# Fitting an antibody Fv to Mhun_0078

A surface that mixes carboxylates, lysines and nonpolar side chains poses a chemical problem: a binder must cover the oily groups without stranding the neighbouring charges away from water. The target here, UPF0212 protein Mhun_0078 from Methanospirillum hungatei JF-1, presented such a surface across its strands and helices. All structures were computed, so every effect on binding should be read as a prediction, not a measurement.

Target sequence: MPDYLVVLESAWTIRDADSVDDAISIAISEAGKRLNPTAKFVEVEAGILSCPYCEEELPCTLIVARTALVGVKMEMKVYKADSEEHARRIALSTIGKALRDIPLEIIEVEEL

Starting design: VH: QVQLQESGPGLVKPSETLSLTCTVSGFSVSYYNKHWVRQAPGKGLEWLGVIRASGSTDYNTPFTSRLTISVDTSKNQFSLKLSSVTAADTAVYYCARSISVAQFHWGQGTLVTVSS VL: EIVLTQSPDFQSVTPKEKVTITCRASQSVRAFLHWYQQKPDQSPKLLIKHVSKLLSGIPSRFSGSGSGTDFTLTINSLEAEDAATYYCQQDFDYPYTFGQGTKLEIK

The predicted pose of the binder on its target:
């Protein structure tokens, strides 16, 4: 049974954000804390967009009225899954349980 | 464009603290997992540790008592401090940022010599 | 700690020949085995991730195979620019570790 890397994206609302970097740090820190028991299998990063015009990496973050929406990317190692579909279910169940009310979407699955 | 550049003294006396800074550009130091790797002259690569975006750290076993990795978001930098150095700590030190599992952007490396 | 042992430590090779480098792990690293190339005075460069997945921009003469504890890097037709030191690396479990390296030279 193969192993999989599952890439997920989540959306975090951060209140009272002073800057983009501050909002990102808070979102990343909170994600890491909630995933602590499974952190060994999950890498957490800010969501990154490539600029279509200048090819610079951009944070996936918007601030309005001191409230930030932060995209957070997570990569999860899923061992010995029966299929890609099974790997997706394991990842959503594991991350969704840890994050509870945070919106999640799988954006990529790679069979190893 | 993503760049990482190591800086610090090239010479450190035995028993003192080796202190290096990685200055990053093209991304915020608040993102990604950030690593230090070293290479003694004529020897192989040795992973020292990581500071994650969350702020948590993991250090290679021989270094758990001597190594500190930290982040300074105001300067867009992360740093390495290695205490009580000996000649065995002479090496080229690399900082690196993860891109994804297995993929890193590496700095250029800086040689640190531990000598009286 | 997972120890990676490469073989050989050094090899002098004629251009156009096939080169094989092996890496053995002290315990299974599953598919989390990667290959780096390092030229003198340069940072390491990732060639192959997850055993056999060639990175974009890496020539097709490079390939990787193996599983579990035994892994192989192959260069099908060596070119002069391939003279370098090659490392296997695992990120299956902390601490991450590298093999001791294999130095390739051109005759």

Antibody residues carry the prefix H: for heavy or L: for light, and target residues have none. Numbering runs sequentially along each chain rather than following an antibody scheme. The starting design was the first running best.

## Round 1: H:Y31L and L:D91N

Combining H:Y31L in CDR-H1 with L:D91N in CDR-L3 left the modelled interaction about as strong as before. Leucine kept the tyrosine's contacts with A46, I48 and P59 but no longer reached I24. Asparagine preserved the hydrogen bond to K77, which used the antibody's backbone. Neither replacement was kept.

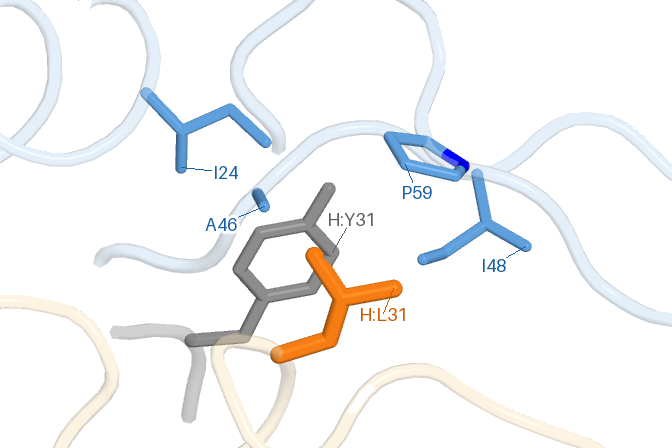
H:Y31L is shown with the old side chain in gray, the new one in orange, and target residues I24, A46, I48 and P59 in blue. Dashes in these pictures mark polar contacts in a single prediction; the text follows the consensus of the predictions, so the two can differ.

## Round 2: H:Y31M

The replacement H:Y31M made little difference to the modelled interaction. Flexible methionine lay against A46 and P59, giving up I24 and I48. New contacts from the heavy chain's N terminus to E55 and E57 may have compensated. Tyrosine stayed.

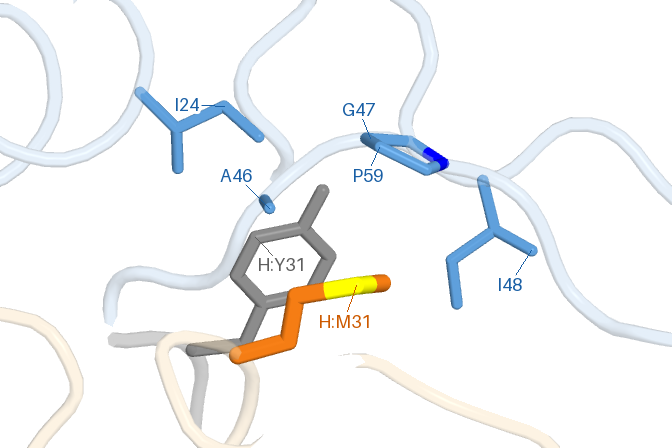
H:Y31M is shown among target residues I24, A46, G47, I48 and P59.

## Round 3: L:R30Q and L:K49M

With L:R30Q in CDR-L1 and L:K49M in the framework, the modelled interaction became much weaker. Arginine had formed a salt bridge with D3 and rested against Y79 and K80, while lysine had only grazed E110. Removing positive charges near these carboxylates was a plausible cause, but the new complex could not be placed reliably. Both replacements were discarded.

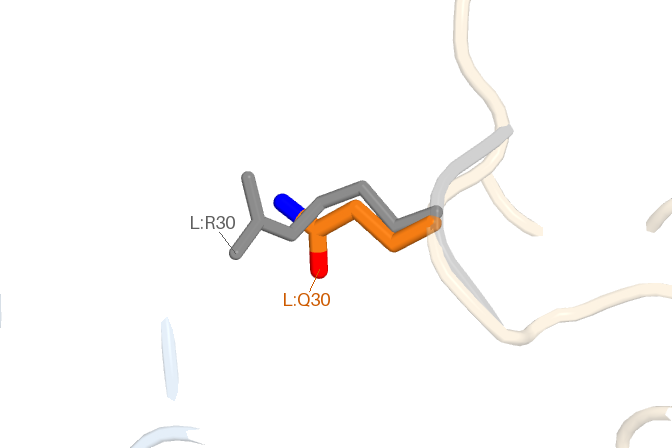
L:R30Q is shown with the old binder overlaid on the new pose and no target residue near enough to draw.

## Round 4: H:S30T and L:Y96N

The pair H:S30T in CDR-H1 and L:Y96N in CDR-L3 weakened the modelled interaction and was dropped. The original residues had made only marginal contact with D21 and E43, respectively. Those contacts did not explain the loss, and the variant's position on the target was uncertain.

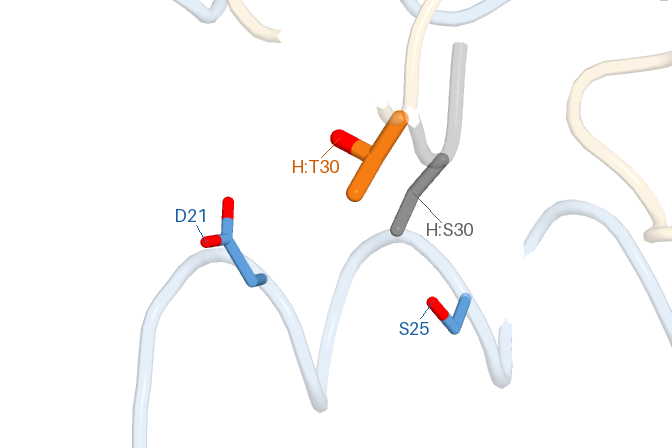
H:S30T is shown beside target residues D21 and S25.

## Round 5: H:Y31F

After H:Y31F, the modelled interaction held roughly steady. Without its hydroxyl, the ring retained I24 and I48 and exchanged A46 and P59 for I28. This nonpolar patch apparently accepted several packing arrangements. The starting design remained the running best.

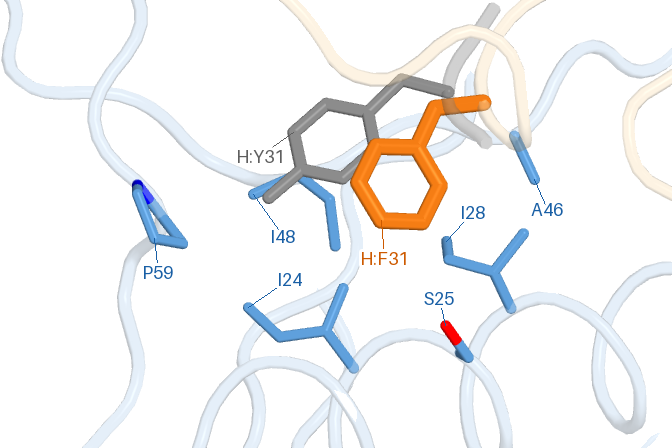
H:Y31F is shown with target residues I24, I28, A46, I48 and P59.

## Round 6: L:F92W

The modelled interaction grew weaker with L:F92W in CDR-L3. Phenylalanine had leaned against Y79. The larger indole may have fitted poorly there, although no dependable geometry emerged to test that idea. Phenylalanine was retained.

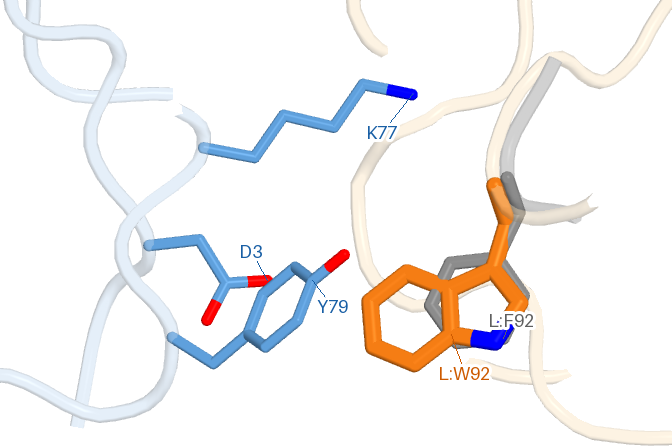
L:F92W is shown near target residues D3, K77 and Y79.

## Round 7: H:V101M

In CDR-H3, H:V101M strengthened the modelled interaction. Valine had touched L5 and made a backbone hydrogen bond to E75. Methionine kept both and also packed against E43, E75 and K77. Charged side chains have hydrocarbon stems, and a larger nonpolar residue probably covered these better.

Elsewhere, H:R52 gained a salt bridge with E43, H:S98 a hydrogen bond to E45, and H:Y31 a backbone-to-backbone hydrogen bond with A46. This design became the running best.

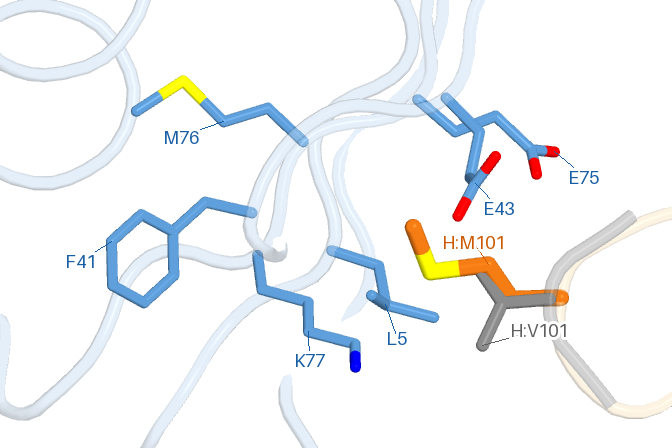
H:V101M is shown among target residues L5, E43, E75 and K77.

## Round 8: H:R52N and L:F92N

A much weaker modelled interaction followed H:R52N in CDR-H2 together with L:F92N. Arginine had paired with E43, and phenylalanine had covered Y79 while its backbone bonded to K77. Asparagine offered neither a charge nor a ring, but with two changes and an unreliable pose, the loss could not be apportioned. Neither was carried forward.

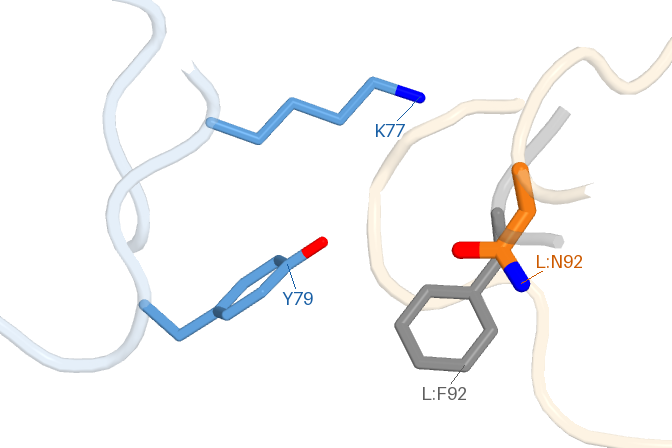
L:F92N is shown beside target residues K77 and Y79.

## Round 9: H:M101R and L:H50V

Introducing H:M101R with L:H50V in CDR-L2 made the modelled interaction far weaker. Methionine had occupied the patch around L5, and histidine had contacted L112. Arginine's bulky charged tip may have been unwelcome beside L5 and K77, or valine may have fallen short of L112. The structure was too uncertain to decide, and the pair was rejected.

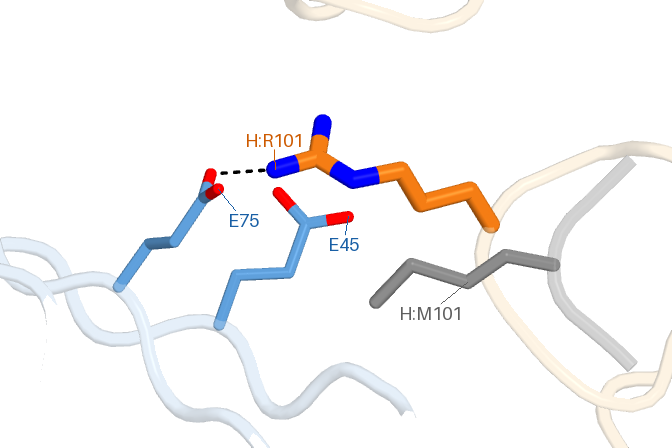
H:M101R is shown near target residues E45 and E75, with the old binder overlaid on the new pose.

## Round 10: H:A53D

On its own, H:A53D in CDR-H2 sharply weakened the modelled interaction. Alanine's methyl group had sat against I28 on a target helix. No trustworthy pose was obtained, but pressing a carboxylate against isoleucine would probably strip away water without supplying a polar partner. Alanine stayed.

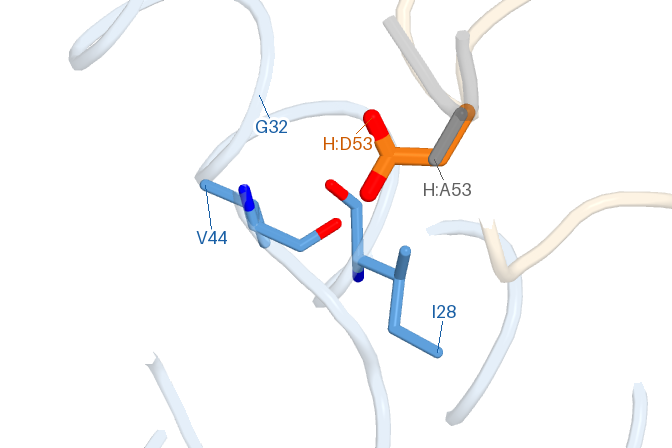
H:A53D is shown with target residues I28, G32 and V44, with the old binder overlaid on the new pose.

## Round 11: H:S28K and L:F32W

The modelled interaction became stronger with H:S28K in CDR-H1 and L:F32W in CDR-L1. Serine had only brushed D21 in the running best, whereas the longer, positive lysine formed a salt bridge with it. Tryptophan retained phenylalanine's contacts with K77, Y79 and L112, extended to D3 and L5, and donated a hydrogen bond to D3.

L:K49 also gained a salt bridge with E110, and L:R30 bonded to the backbone of M1 while leaving Y79. Either replacement, or both, could have supplied the benefit, and both entered the running best.

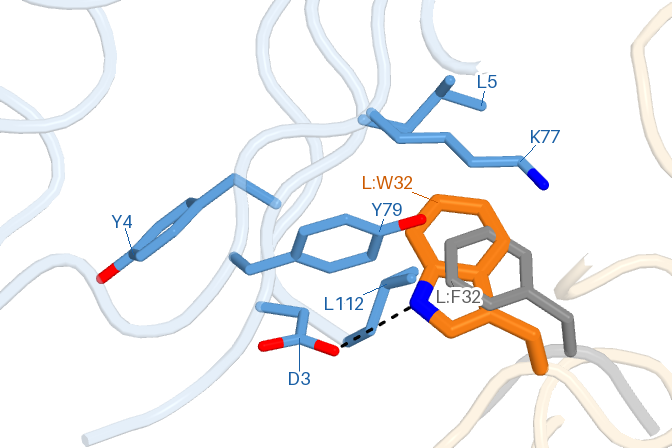
L:F32W is shown among target residues D3, L5, K77, Y79 and L112.

## Round 12: H:Y31L

Tried alone on the updated design, H:Y31L weakened the modelled interaction. Leucine kept the packing against I24, A46 and P59 and the backbone bond with A46. It added I48 but lost the hydrogen bond to D21, and neighbouring H:Y32 and H:N33 lost their contacts with E45. Given the neutral result in round 1, leucine's cost probably depended on how the surrounding loop sat. Tyrosine was kept.

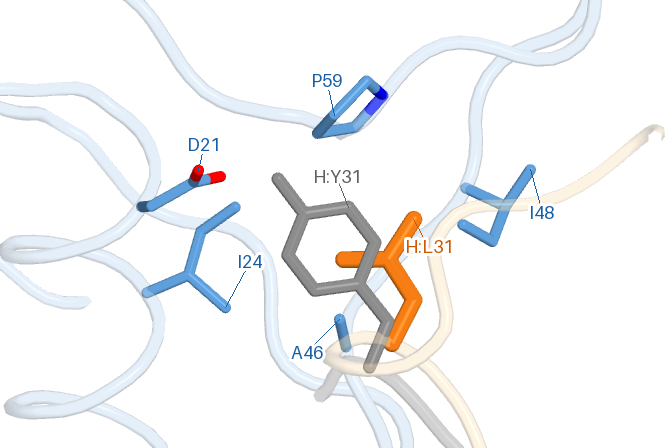
H:Y31L is shown with target residues D21, I24, A46, I48 and P59.

## Round 13: H:M101I

A slightly stronger modelled interaction resulted from H:M101I. Isoleucine held on to L5, E43, E75 and K77, including the backbone bond to E75. Contact with M76 disappeared, as did the backbone bond from L:F92 to K77, so the contacts did not explain the small gain. A branched, less flexible side chain may have been cheaper to immobilize. The replacement joined the running best.

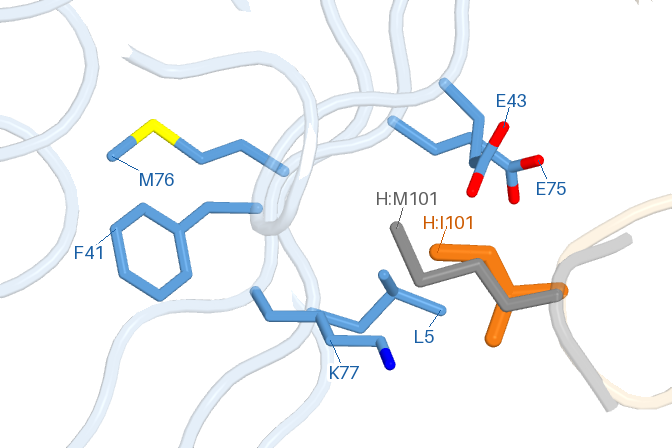
H:M101I is shown among target residues L5, E43, E75, M76 and K77.

## Round 14: H:S98R

With H:S98R in CDR-H3, the modelled interaction got weaker. Arginine exchanged serine's hydrogen bond to E45 for salt bridges with E45 and E75, and it lay against E43. However, H:R52 lost its bridge to E43, H:Y32 left I48, and L:W32 left L5. Accommodating the large side chain apparently cost more than the new ion pairs returned, so serine remained.

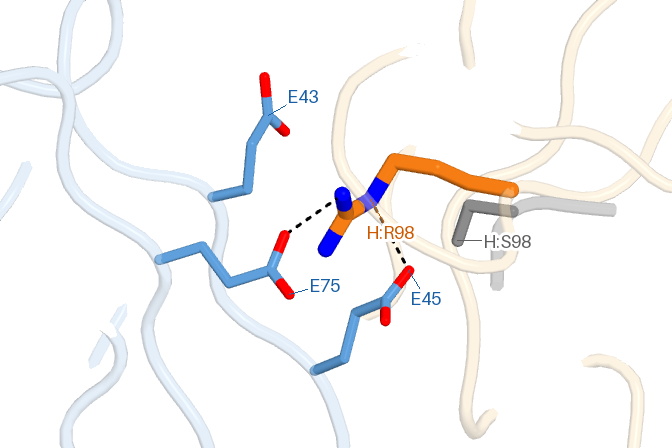
H:S98R is shown beside target residues E43, E45 and E75.

## Round 15: H:Y31F and H:N33S

Together, H:Y31F and H:N33S in CDR-H1 left the modelled interaction essentially unchanged. Phenylalanine touched D21 without hydrogen bonding to it and traded P59 for I28. Serine preserved asparagine's bond to E43 but not its contacts with E45. New contacts elsewhere with S25, G32 and A39 may have offset these and other losses, including the H:R52 salt bridge. The pair was not adopted.

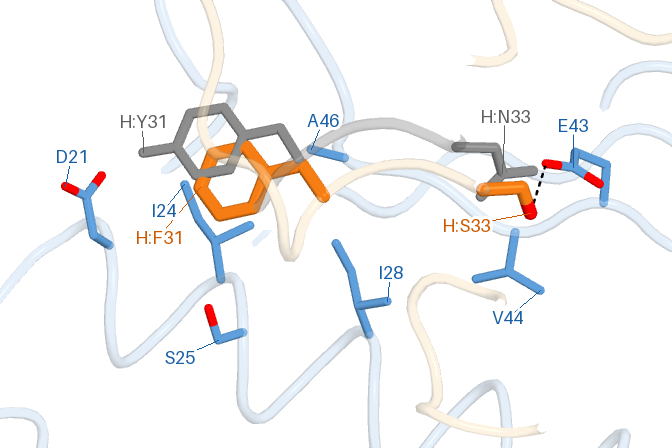
H:Y31F and H:N33S are shown with target residues D21, I24, I28, E43 and A46.

## Round 16: L:R30Y and L:K49H

The replacements L:R30Y and L:K49H left the modelled interaction far weaker. Tyrosine lay against D3, Y79 and K80 but lacked arginine's salt bridge with D3 and hydrogen bond to M1. Histidine scarcely reached E110, lysine's former partner. The bonds from L:W32 to D3 and H:R52 to E43 also vanished. As in round 3, lost positive charge was a likely cause, although neither position was tested alone. Both replacements were discarded.

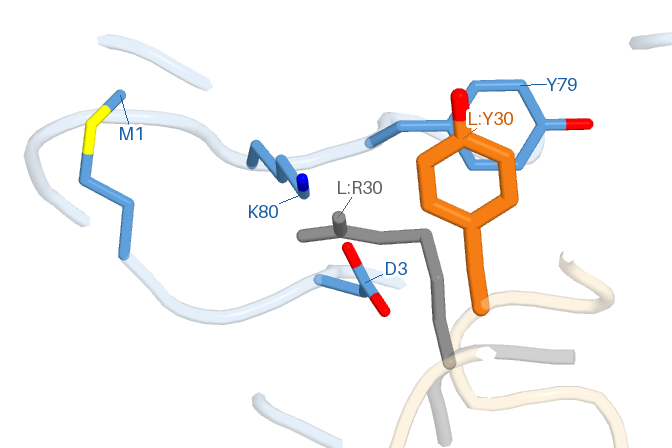
L:R30Y is shown near target residues M1, D3, Y79 and K80.

## The resulting design

The overall best came from round 13 and carried H:S28K, H:V101I and L:F32W relative to the start. Its modelled interaction was far stronger than that of the starting design, and its interface was predicted with confidence.

Final design: VH: QVQLQESGPGLVKPSETLSLTCTVSGFKVSYYNKHWVRQAPGKGLEWLGVIRASGSTDYNTPFTSRLTISVDTSKNQFSLKLSSVTAADTAVYYCARSISIAQFHWGQGTLVTVSS VL: EIVLTQSPDFQSVTPKEKVTITCRASQSVRAWLHWYQQKPDQSPKLLIKHVSKLLSGIPSRFSGSGSGTDFTLTINSLEAEDAATYYCQQDFDYPYTFGQGTKLEIK

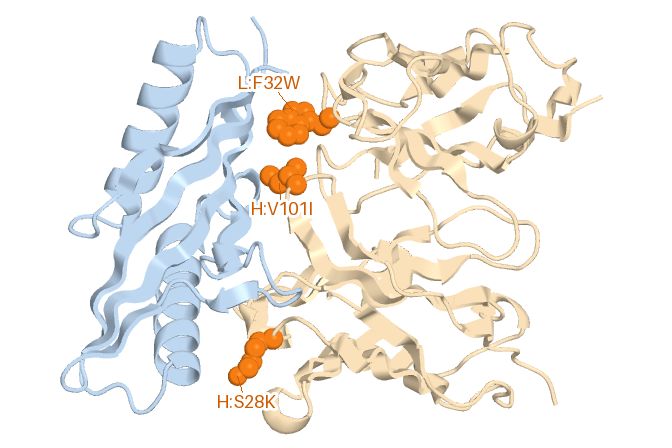
The final complex is shown with the target in pale blue, the binder in pale orange, and the side chains changed from the start as orange spheres.

## What the target wanted from a binder

The predictions favoured a nonpolar side chain larger than valine at H:101, covering L5 and the stems of E43, E75 and K77, with isoleucine slightly ahead of methionine. They also favoured, as a pair, tryptophan at L:32 against D3, Y79 and L112 and lysine at H:28 opposite D21.

Around this packing, the preferred models matched target carboxylates with positive residues: L:R30 with D3, L:K49 and L:K53 with E110, H:R52 with E43, and H:R97 with E57. None of these was varied alone. Small residues suited H:53, where alanine met I28, and H:98, where serine bonded to E45. Phenylalanine suited L:92 beside Y79. H:31 tolerated several nonpolar side chains, but none surpassed tyrosine, and leucine fell behind it in the later background.

The predictions argued against a carboxylate facing I28, tryptophan at L:92, removing both charges at L:30 and L:49, and arginine at H:98, whose new salt bridges came with the loss of established contacts.